# A Nanobody Against a RelE-Family Toxin: Swaps at the Interface

The target is a type II toxin–antitoxin system toxin of the RelE family, from Sorangiineae bacterium MSr11954. The binder is a nanobody of 113 residues. Nothing here was tested at the bench: the structures are computed, and every effect on binding is a model's prediction. Residues are numbered sequentially along each chain, not by an antibody scheme.

Target sequence: MLYSIEYTTHALKFLQALPRETGEVLFDAIERLVDNPKRKGSVRRGNTPSTFYVRVEARDQRYRVSYEIREQRLVIIVLKVNEARVRRRQ

Starting nanobody: QVQLQESGGGLVQAGGSLRLSCAASGNAFRIQILGWYRQAPGKEREFVAAISSGGNTVYADSVKGRFTISRDNAKNTVYLQMNSLKPEDTAVYYCASISRMYWGQGTQVTVSS

Structure prediction before any mutation:
Amino acid sequence: MLYSIEYTTHALKFLQALPRETGEVLFDAIERLVDNPKRKGSVRRGNTPSTFYVRVEARDQRYRVSYEIREQRLVIIVLKVNEARVRRRQ
Amino acid sequence: QVQLQESGGGLVQAGGSLRLSCAASGNAFRIQILGWYRQAPGKEREFVAAISSGGNTVYADSVKGRFTISRDNAKNTVYLQMNSLKPEDTAVYYCASISRMYWGQGTQVTVSS
């Protein structure tokens, strides 16, 4: 199961601006999608059958990586990355 | 591990062109997105351009229309074609991974008027 990964310009802009260590954590999470794009923790977005996201925690911040799976081409397209604030708890 | 090696810098007259190269090796996933940064004397390092292995690009506003980033995936080499050079483009140019964890040693570009 060998997916290639592509990035939209929108995703590239966000990733370019990340703090160094945060970027590495996010790239580790994206790398894990190569072998299993619908792995545990992937959430299907309800209004599109091929679009998913995963949550990634880096230090005190939570991020969402949104992506599309093109199964016929074995391609994952990282659509965007955005920061999500941790909800109150602890 | 990632290694990045720049080349192609030099002295050029204003209005001229240079092409920089960045040969990348090491962790294939970490070199999927590579970019160029530059640092002029007395200034902070600033973003110039980035390209993914899929060919999508991002440019700083100051270089749009004058600089073109490209890559040859078979060679793991990224290029920065710099046209219409101005004295304010004078800087050390660095190749870097998009996370900025890995940097090349830099190559000097000097644009004389």

In the predicted complex, the nanobody sits mainly on target helices, with further contacts to strand residues I5 and Y7 and loop residues T8 and L18. Three kinds of surface matter. Target residues L12, L15 and F27 offer a greasy patch, met by binder residues I33 in CDR1, V58 in CDR2 and I98 in CDR3. Target residues E24, D28 and E31 form an acidic stretch, faced by binder R30 in CDR1 and S99 in CDR3. Exposed target backbone at Y7, Q16 and L18 accepts hydrogen bonds from the side chains of binder N56 and R100. Binder F29 in CDR1 lies against target I5, F27, I30 and E31, while M101 in CDR3 covers target R20 and E24.

Each variant below is compared with the parent, the best design at that point. Swaps that improve the prediction are carried into the next parent; the rest are dropped.

***

1. The first variant pairs I33L in CDR1 with T57M in CDR2, and it scores below the parent. In the parent, binder I33 rests against target Y7, L12 and F27, and the backbone of T57 hydrogen-bonds to target T9. L33 keeps L12 and F27 but loses Y7. M57 loses the hydrogen bond and only grazes T9, and binder S52 comes away from target L12. Leucine is as greasy as isoleucine but differently branched, so a poorer fit may contribute; the pair leaves the two effects unseparated.

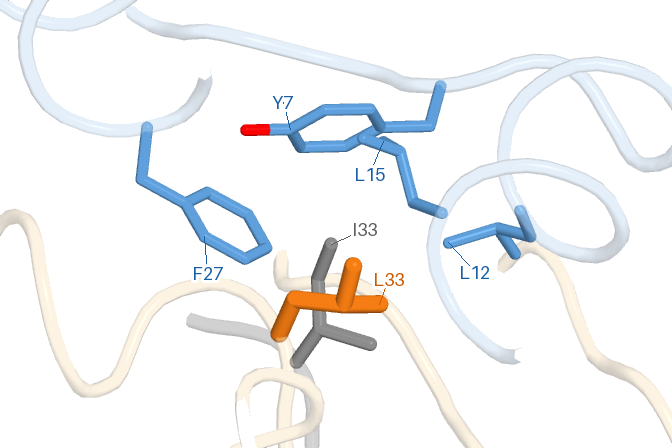
Close-up of I33L, with the old side chain in gray, the new one in orange and target residues Y7, L12, L15 and F27 in blue. Dashes in these pictures mark polar contacts in a single prediction; the discussion ignores those that don't recur across predictions.

2. The next variant makes one swap in CDR2, V58I, and comes out ahead of the parent in the prediction. V58 lies against target L12 and the carbon chain of K13. I58 holds both and also reaches target Q16, while framework residue Y37 of the binder gains a hydrogen bond to Q16. The likely reason is size: isoleucine adds one carbon's worth of greasy surface where there is room for it. V58I is carried forward, and the design bearing it becomes the parent.

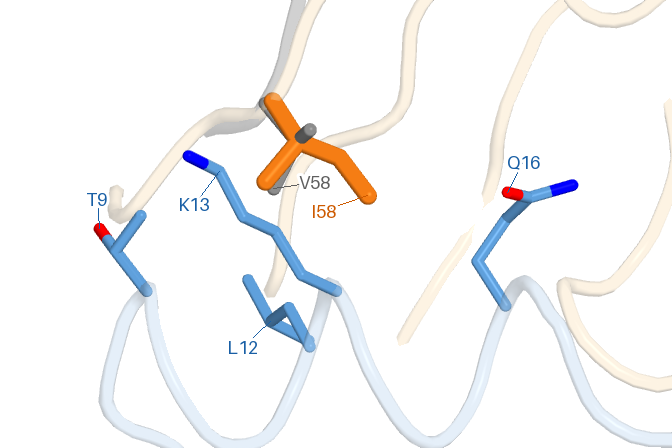
Close-up of V58I beside target residues T9, L12, K13 and Q16.

3. Two CDR1 neighbors change together here, F29Y and R30Y, and the combination is predicted to be strongly damaging. In the parent, F29 covers target F27, I30 and E31, and R30 forms salt bridges with target D28 and E31. The model settles on no reliable placement for either tyrosine, so their new contacts cannot be read. Losing the positive charge opposite two acids is a plausible part of the cost, but the pair does not show how much belongs to each position.

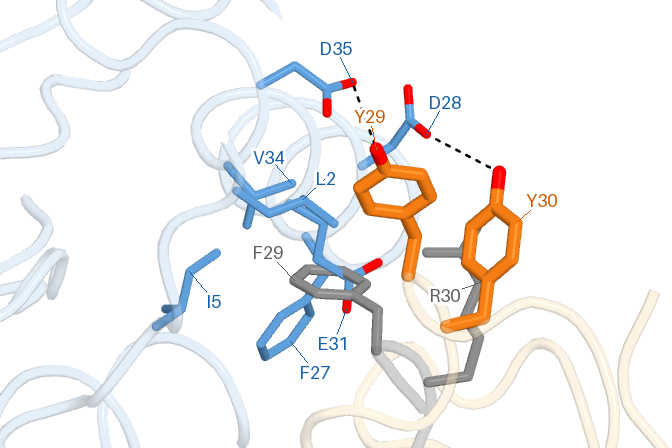
Close-up of F29Y and R30Y, with target residues L2, I5, F27, D28, E31, V34 and D35.

4. With Q32R, again in CDR1, predicted affinity decreases. Q32 sits at the edge of the interface, lightly touching target I5 and Y7. R32 leans more firmly on I5 yet finds no acidic partner. The contacts do not explain the drop, since one of them improves; a charged group held against a greasy isoleucine may simply be a poor exchange.

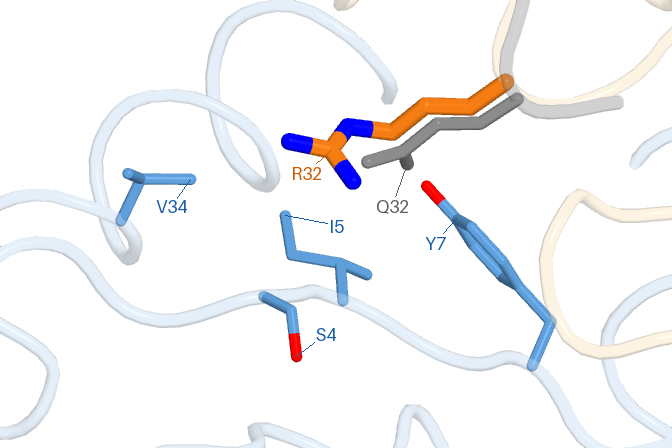
Close-up of Q32R near target residues S4, I5, Y7 and V34.

5. This variant joins R30W in CDR1 to I98D in CDR3, and it scores far below the parent. W30 has no lasting contact with the target, so the salt bridges to D28 and E31 are gone. I98 had filled a greasy pocket lined by target L15, Q16 and F27; D98 keeps only F27. Binder S99 also loses its hydrogen bond to target E24. Both swaps remove something suited to the site, a positive charge facing acids and a greasy side chain among greasy neighbors, and their shares cannot be divided.

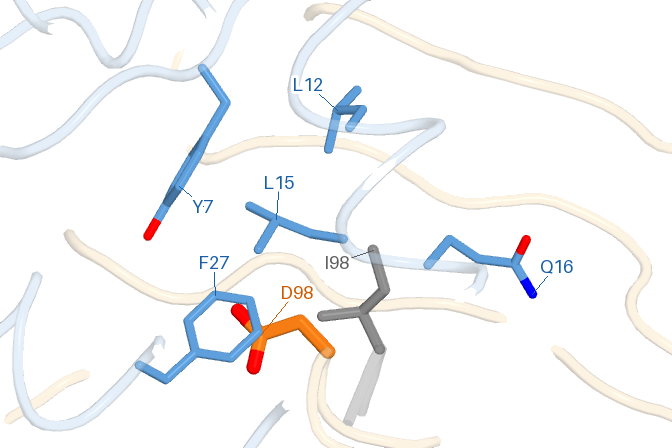
Close-up of I98D with target residues Y7, L12, L15, Q16 and F27.

6. Two adjacent CDR3 residues change, S99T and R100K, and the pair is computed to be favorable. S99 hydrogen-bonds to target E24 and touches F27. T99 keeps both contacts and also covers target G23 and E24, probably thanks to its extra methyl group. K100 preserves the side-chain hydrogen bonds that R100 made to the backbone of target Q16 and L18. Next door, I98 adds target L12 to its contacts. The new contacts at position 99 are suggestive, but the credit belongs to the pair. Both swaps are carried forward alongside V58I in the new parent.

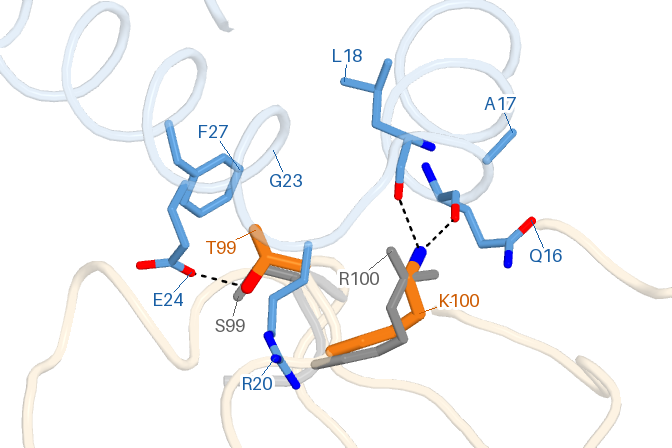
Close-up of S99T and R100K, with target residues Q16, A17, L18, R20, G23, E24 and F27.

7. Q32R returns, now joined by T99Q in CDR3, and the prediction falls far behind the parent. R32 rests on target I5, as before. Q99 keeps target F27 but gives up G23, E24 and the hydrogen bond to E24. Nearby, I98 loses target L12 and M101 loses R20. Glutamine is polar like threonine but longer, so it may be too large for this close-fitting spot, though this variant alone cannot separate its effect from that of Q32R.

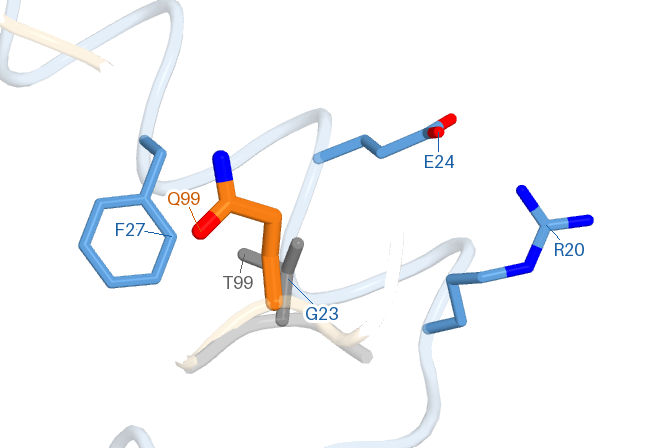
Close-up of T99Q with target residues R20, G23, E24 and F27.

8. N56S, a single swap in CDR2, scores about level with the parent. The side chain of N56 hydrogen-bonds to the backbone of target Y7, and the shorter S56 still makes that bond. Binder I98 loses its contact with target L12, with no clear change in the score. Either small polar side chain seems able to serve here. With no gain to keep, the parent retains N56.

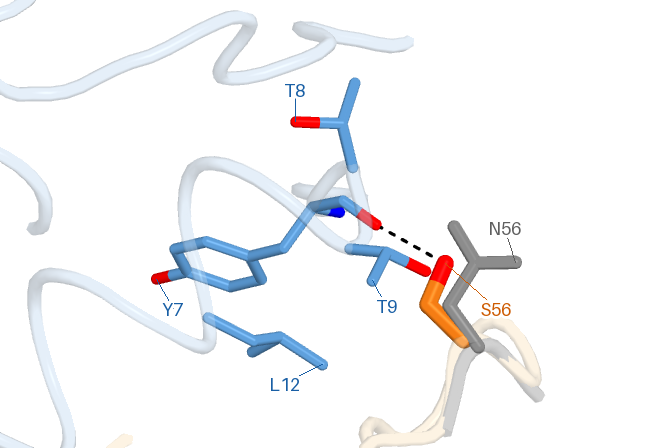
Close-up of N56S with target residues Y7, T8, T9 and L12.

9. Q32R is now tried alone on the current parent, and it is predicted to be unfavorable. Q32 makes light contact with target I5 and Y7; R32 makes light contact with I5 only. As before, the added positive charge meets no acid. The comparison also sheds light on the seventh variant: Q32R by itself costs less than Q32R with T99Q, which suggests that T99Q does harm of its own.

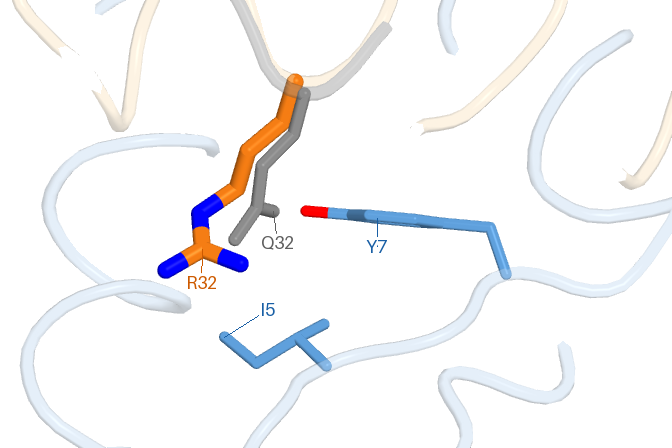
Close-up of Q32R with target residues I5 and Y7.

10. T57A, in CDR2, is predicted to be tolerated, with a score close to the parent's. In this parent T57 no longer has its hydrogen bond to target T9 and merely skims T9 and L12. A57 still skims T9, while neighboring N56 settles against the same residue. Trimming a side chain that does so little would be expected to matter little. The parent keeps T57.

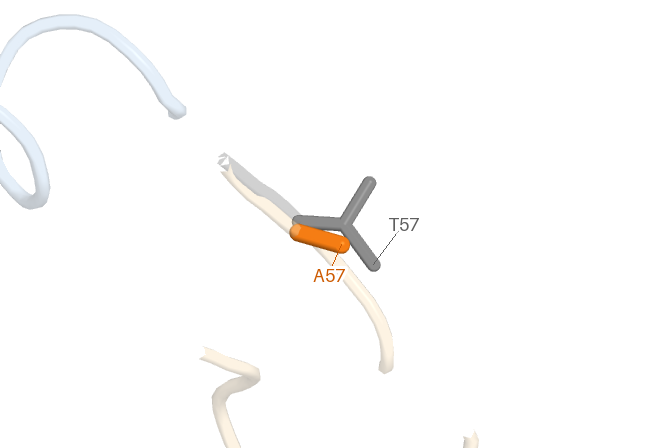
Close-up of T57A, with no target residue near enough to be drawn.

11. R30H in CDR1 and K100N in CDR3 change together, and the variant ranks behind the parent. H30 makes no stable contact, so the salt bridges to target D28 and E31 disappear. N100 loses the hydrogen bonds to the backbone of target Q16 and L18 and comes only slightly near R20. I98 loses target L12 and L15. There are gains: Q32 contacts and hydrogen-bonds to target Y7, and Y37 now bonds to the backbone of Q16 instead of its side chain. They do not make up the difference. Both new side chains are shorter than the old ones, which may leave them out of reach.

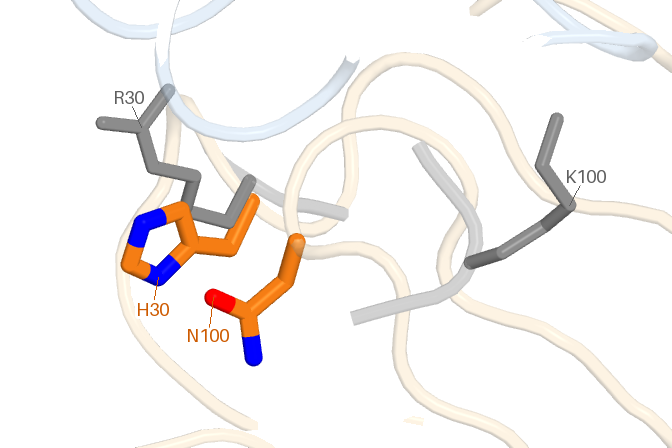
Close-up of R30H and K100N, the old binder laid onto the new pose, with no target residue near enough to be drawn.

12. I33W, a single CDR1 swap, is predicted to be severely damaging. I33 lies at the center of the interface, against target Y7, L12 and F27. No dependable position is found for W33, so its contacts say nothing further. Tryptophan is greasy enough for this neighborhood but much bulkier than isoleucine, and size is the likelier problem.

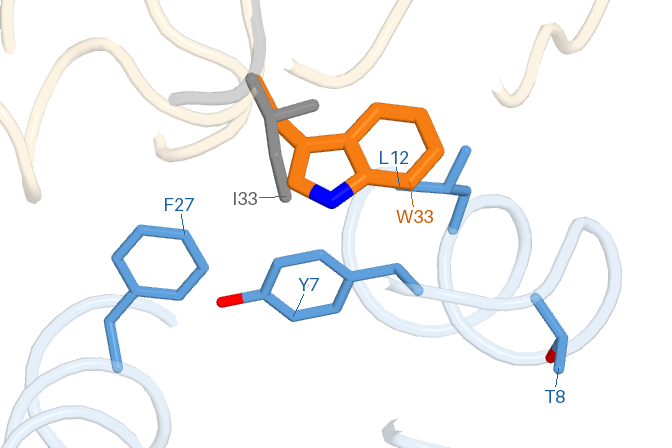
Close-up of I33W, laid onto the earlier design's pose, with target residues Y7, T8, L12 and F27.

13. F29L in CDR1 is paired with T57L in CDR2, and predicted affinity decreases. F29 spans target F27, I30 and E31, whereas L29 holds on to E31 alone. L57 touches target T9 and L12 as lightly as T57 did. Elsewhere, N56 loses its hydrogen bond to the backbone of target Y7, while Q32 gains one to the backbone of I5. The smaller, non-aromatic side chain at 29 covers less of the target and is the more likely source of the loss, but T57L is not cleared.

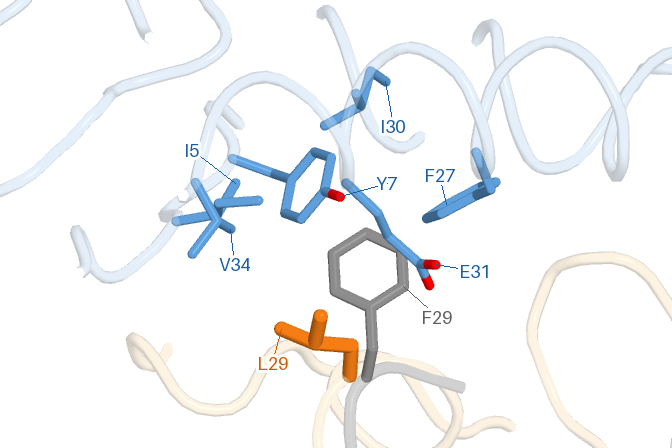
Close-up of F29L with target residues I5, Y7, F27, I30, E31 and V34.

14. Neighboring CDR2 serines are replaced, S52F and S53V, and the result is computed to be highly unfavorable. S52 sits against target L12, and S53 lies at the margin near I5. Neither replacement has a trustworthy placement, so the contacts cannot show what goes wrong. Both side chains are larger than serine, and crowding is a reasonable guess, with no way to tell which one matters more.

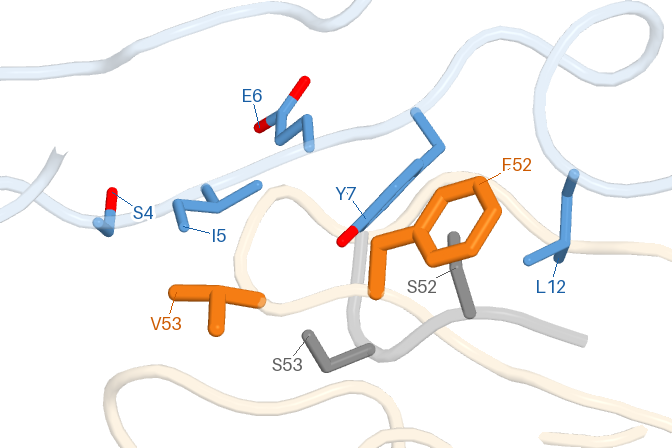
Close-up of S52F and S53V with target residues S4, I5, E6, Y7 and L12.

15. I33L is combined with I58S in CDR2, and the variant falls far behind in the prediction. L33 keeps all three of its parent's partners, target Y7, L12 and F27. S58 is another matter: I58 covers target T9, L12, K13 and Q16, and serine only brushes L12 and K13. The Y37 hydrogen bond to target Q16 is lost, along with the contacts of S52 with L12 and of I98 with L15; A50 gains L12. The small, polar serine is the likelier culprit, though the two swaps are not separated.

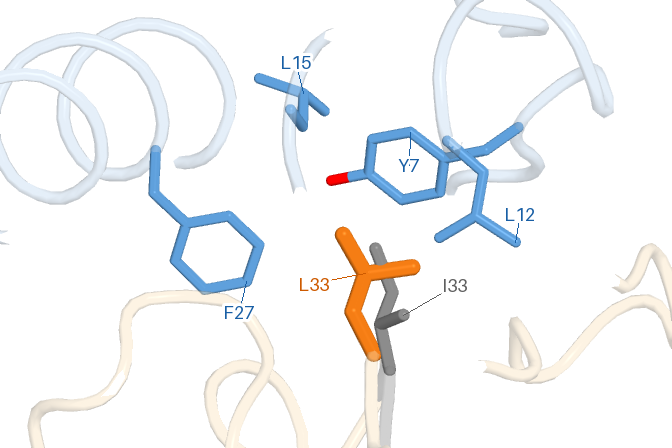
Close-up of I33L with target residues Y7, L12, L15 and F27.

16. I33L appears once more, this time with I98F in CDR3, and the pair is predicted to be very damaging. L33 loses target Y7. F98 has only slight contact with Q16 and F27, where I98 also filled the space against L12 and L15. Y37 loses its bond to Q16, S52 loses L12 and T99 loses G23, while Q32 gains contact and a hydrogen bond at I5. Phenylalanine is greasy too, so its larger, flat shape may be what fits badly, but I33L shares the uncertainty.

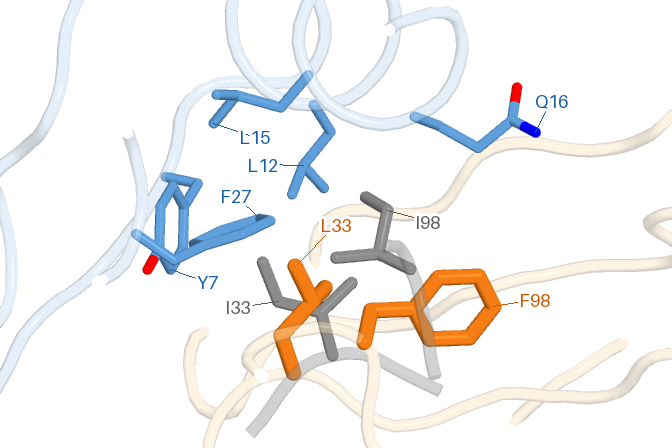
Close-up of I33L and I98F with target residues Y7, L12, L15, Q16 and F27.

17. I33A, made alone, scores below the parent. A33 has just a faint contact with target L12, having lost Y7 and F27, and I98 separates from L12 and L15. Alanine is greasy but small, so the probable cause is a gap where isoleucine had filled the space.

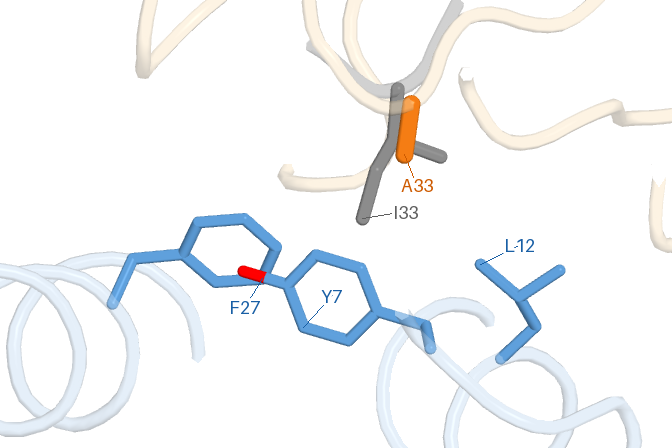
Close-up of I33A with target residues Y7, L12 and F27.

18. F29Y in CDR1 joins S52D in CDR2, and the prediction places the variant behind the parent. Y29 shifts to target E31 and V34, leaving F27 and I30. D52 leaves L12 for Y7, where its side chain hydrogen-bonds to the backbone, and I98 also loses L12. Exchanging greasy contacts for polar ones may be a net loss here, but the pair does not reveal which swap carries it.

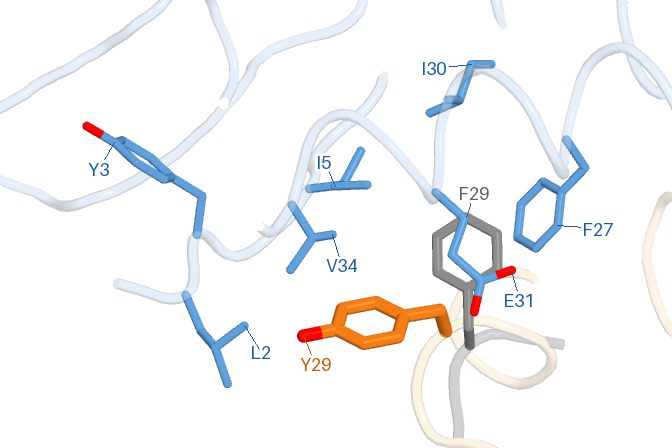
Close-up of F29Y with target residues L2, Y3, I5, F27, I30, E31 and V34.

The best design overall is therefore the parent set by the sixth variant, with V58I, S99T and R100K. It is predicted to bind far better than the starting nanobody, and the model is confident of its interface.

Final nanobody: QVQLQESGGGLVQAGGSLRLSCAASGNAFRIQILGWYRQAPGKEREFVAAISSGGNTIYADSVKGRFTISRDNAKNTVYLQMNSLKPEDTAVYYCASITKMYWGQGTQVTVSS

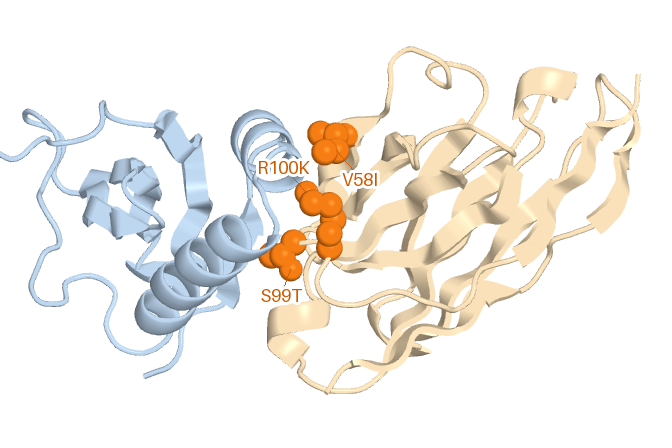
The whole final complex, with the target in pale blue, the binder in pale orange and the side chains that differ from the start as orange spheres.

What this target wants from a binder, as far as these predictions go, is a greasy core of the right size with polar and charged contacts around it. Binder positions 33, 58 and 98 carry that core against target Y7, L12, L15, Q16 and F27. The predictions favor isoleucine at all three. At 33, alanine appears too small and tryptophan too large, while leucine was tried only alongside other swaps and remains unsettled. At 58, isoleucine outscores valine, and serine appears in a much weaker pair. At 98, aspartate and phenylalanine both appear in heavily penalized pairs.

Around the core, position 29 favors phenylalanine, and position 30 favors arginine, whose positive charge faces target D28 and E31. Every replacement at these two positions came in a losing pair, so the support is consistent but indirect. Position 99 suits a small side chain that can hydrogen-bond to target E24; threonine looks good and glutamine looks too long. Position 100 suits a long, positively charged side chain that reaches the backbone of Q16 and L18, a role both arginine and lysine fill.

Position 56 needs only a small polar group that can bond to the backbone of Y7, and position 57 tolerates alanine. Position 52 is best left as serine on present evidence, although its replacements were never tested alone. The clearest things to avoid are arginine at 32, which lowers the prediction each time it is tried alone, and any swap that leaves the core underfilled or overcrowded. For a next design, the predictions favor keeping the greasy core and the arginine at 30 intact, and looking for gains in small additions that fit, as V58I does.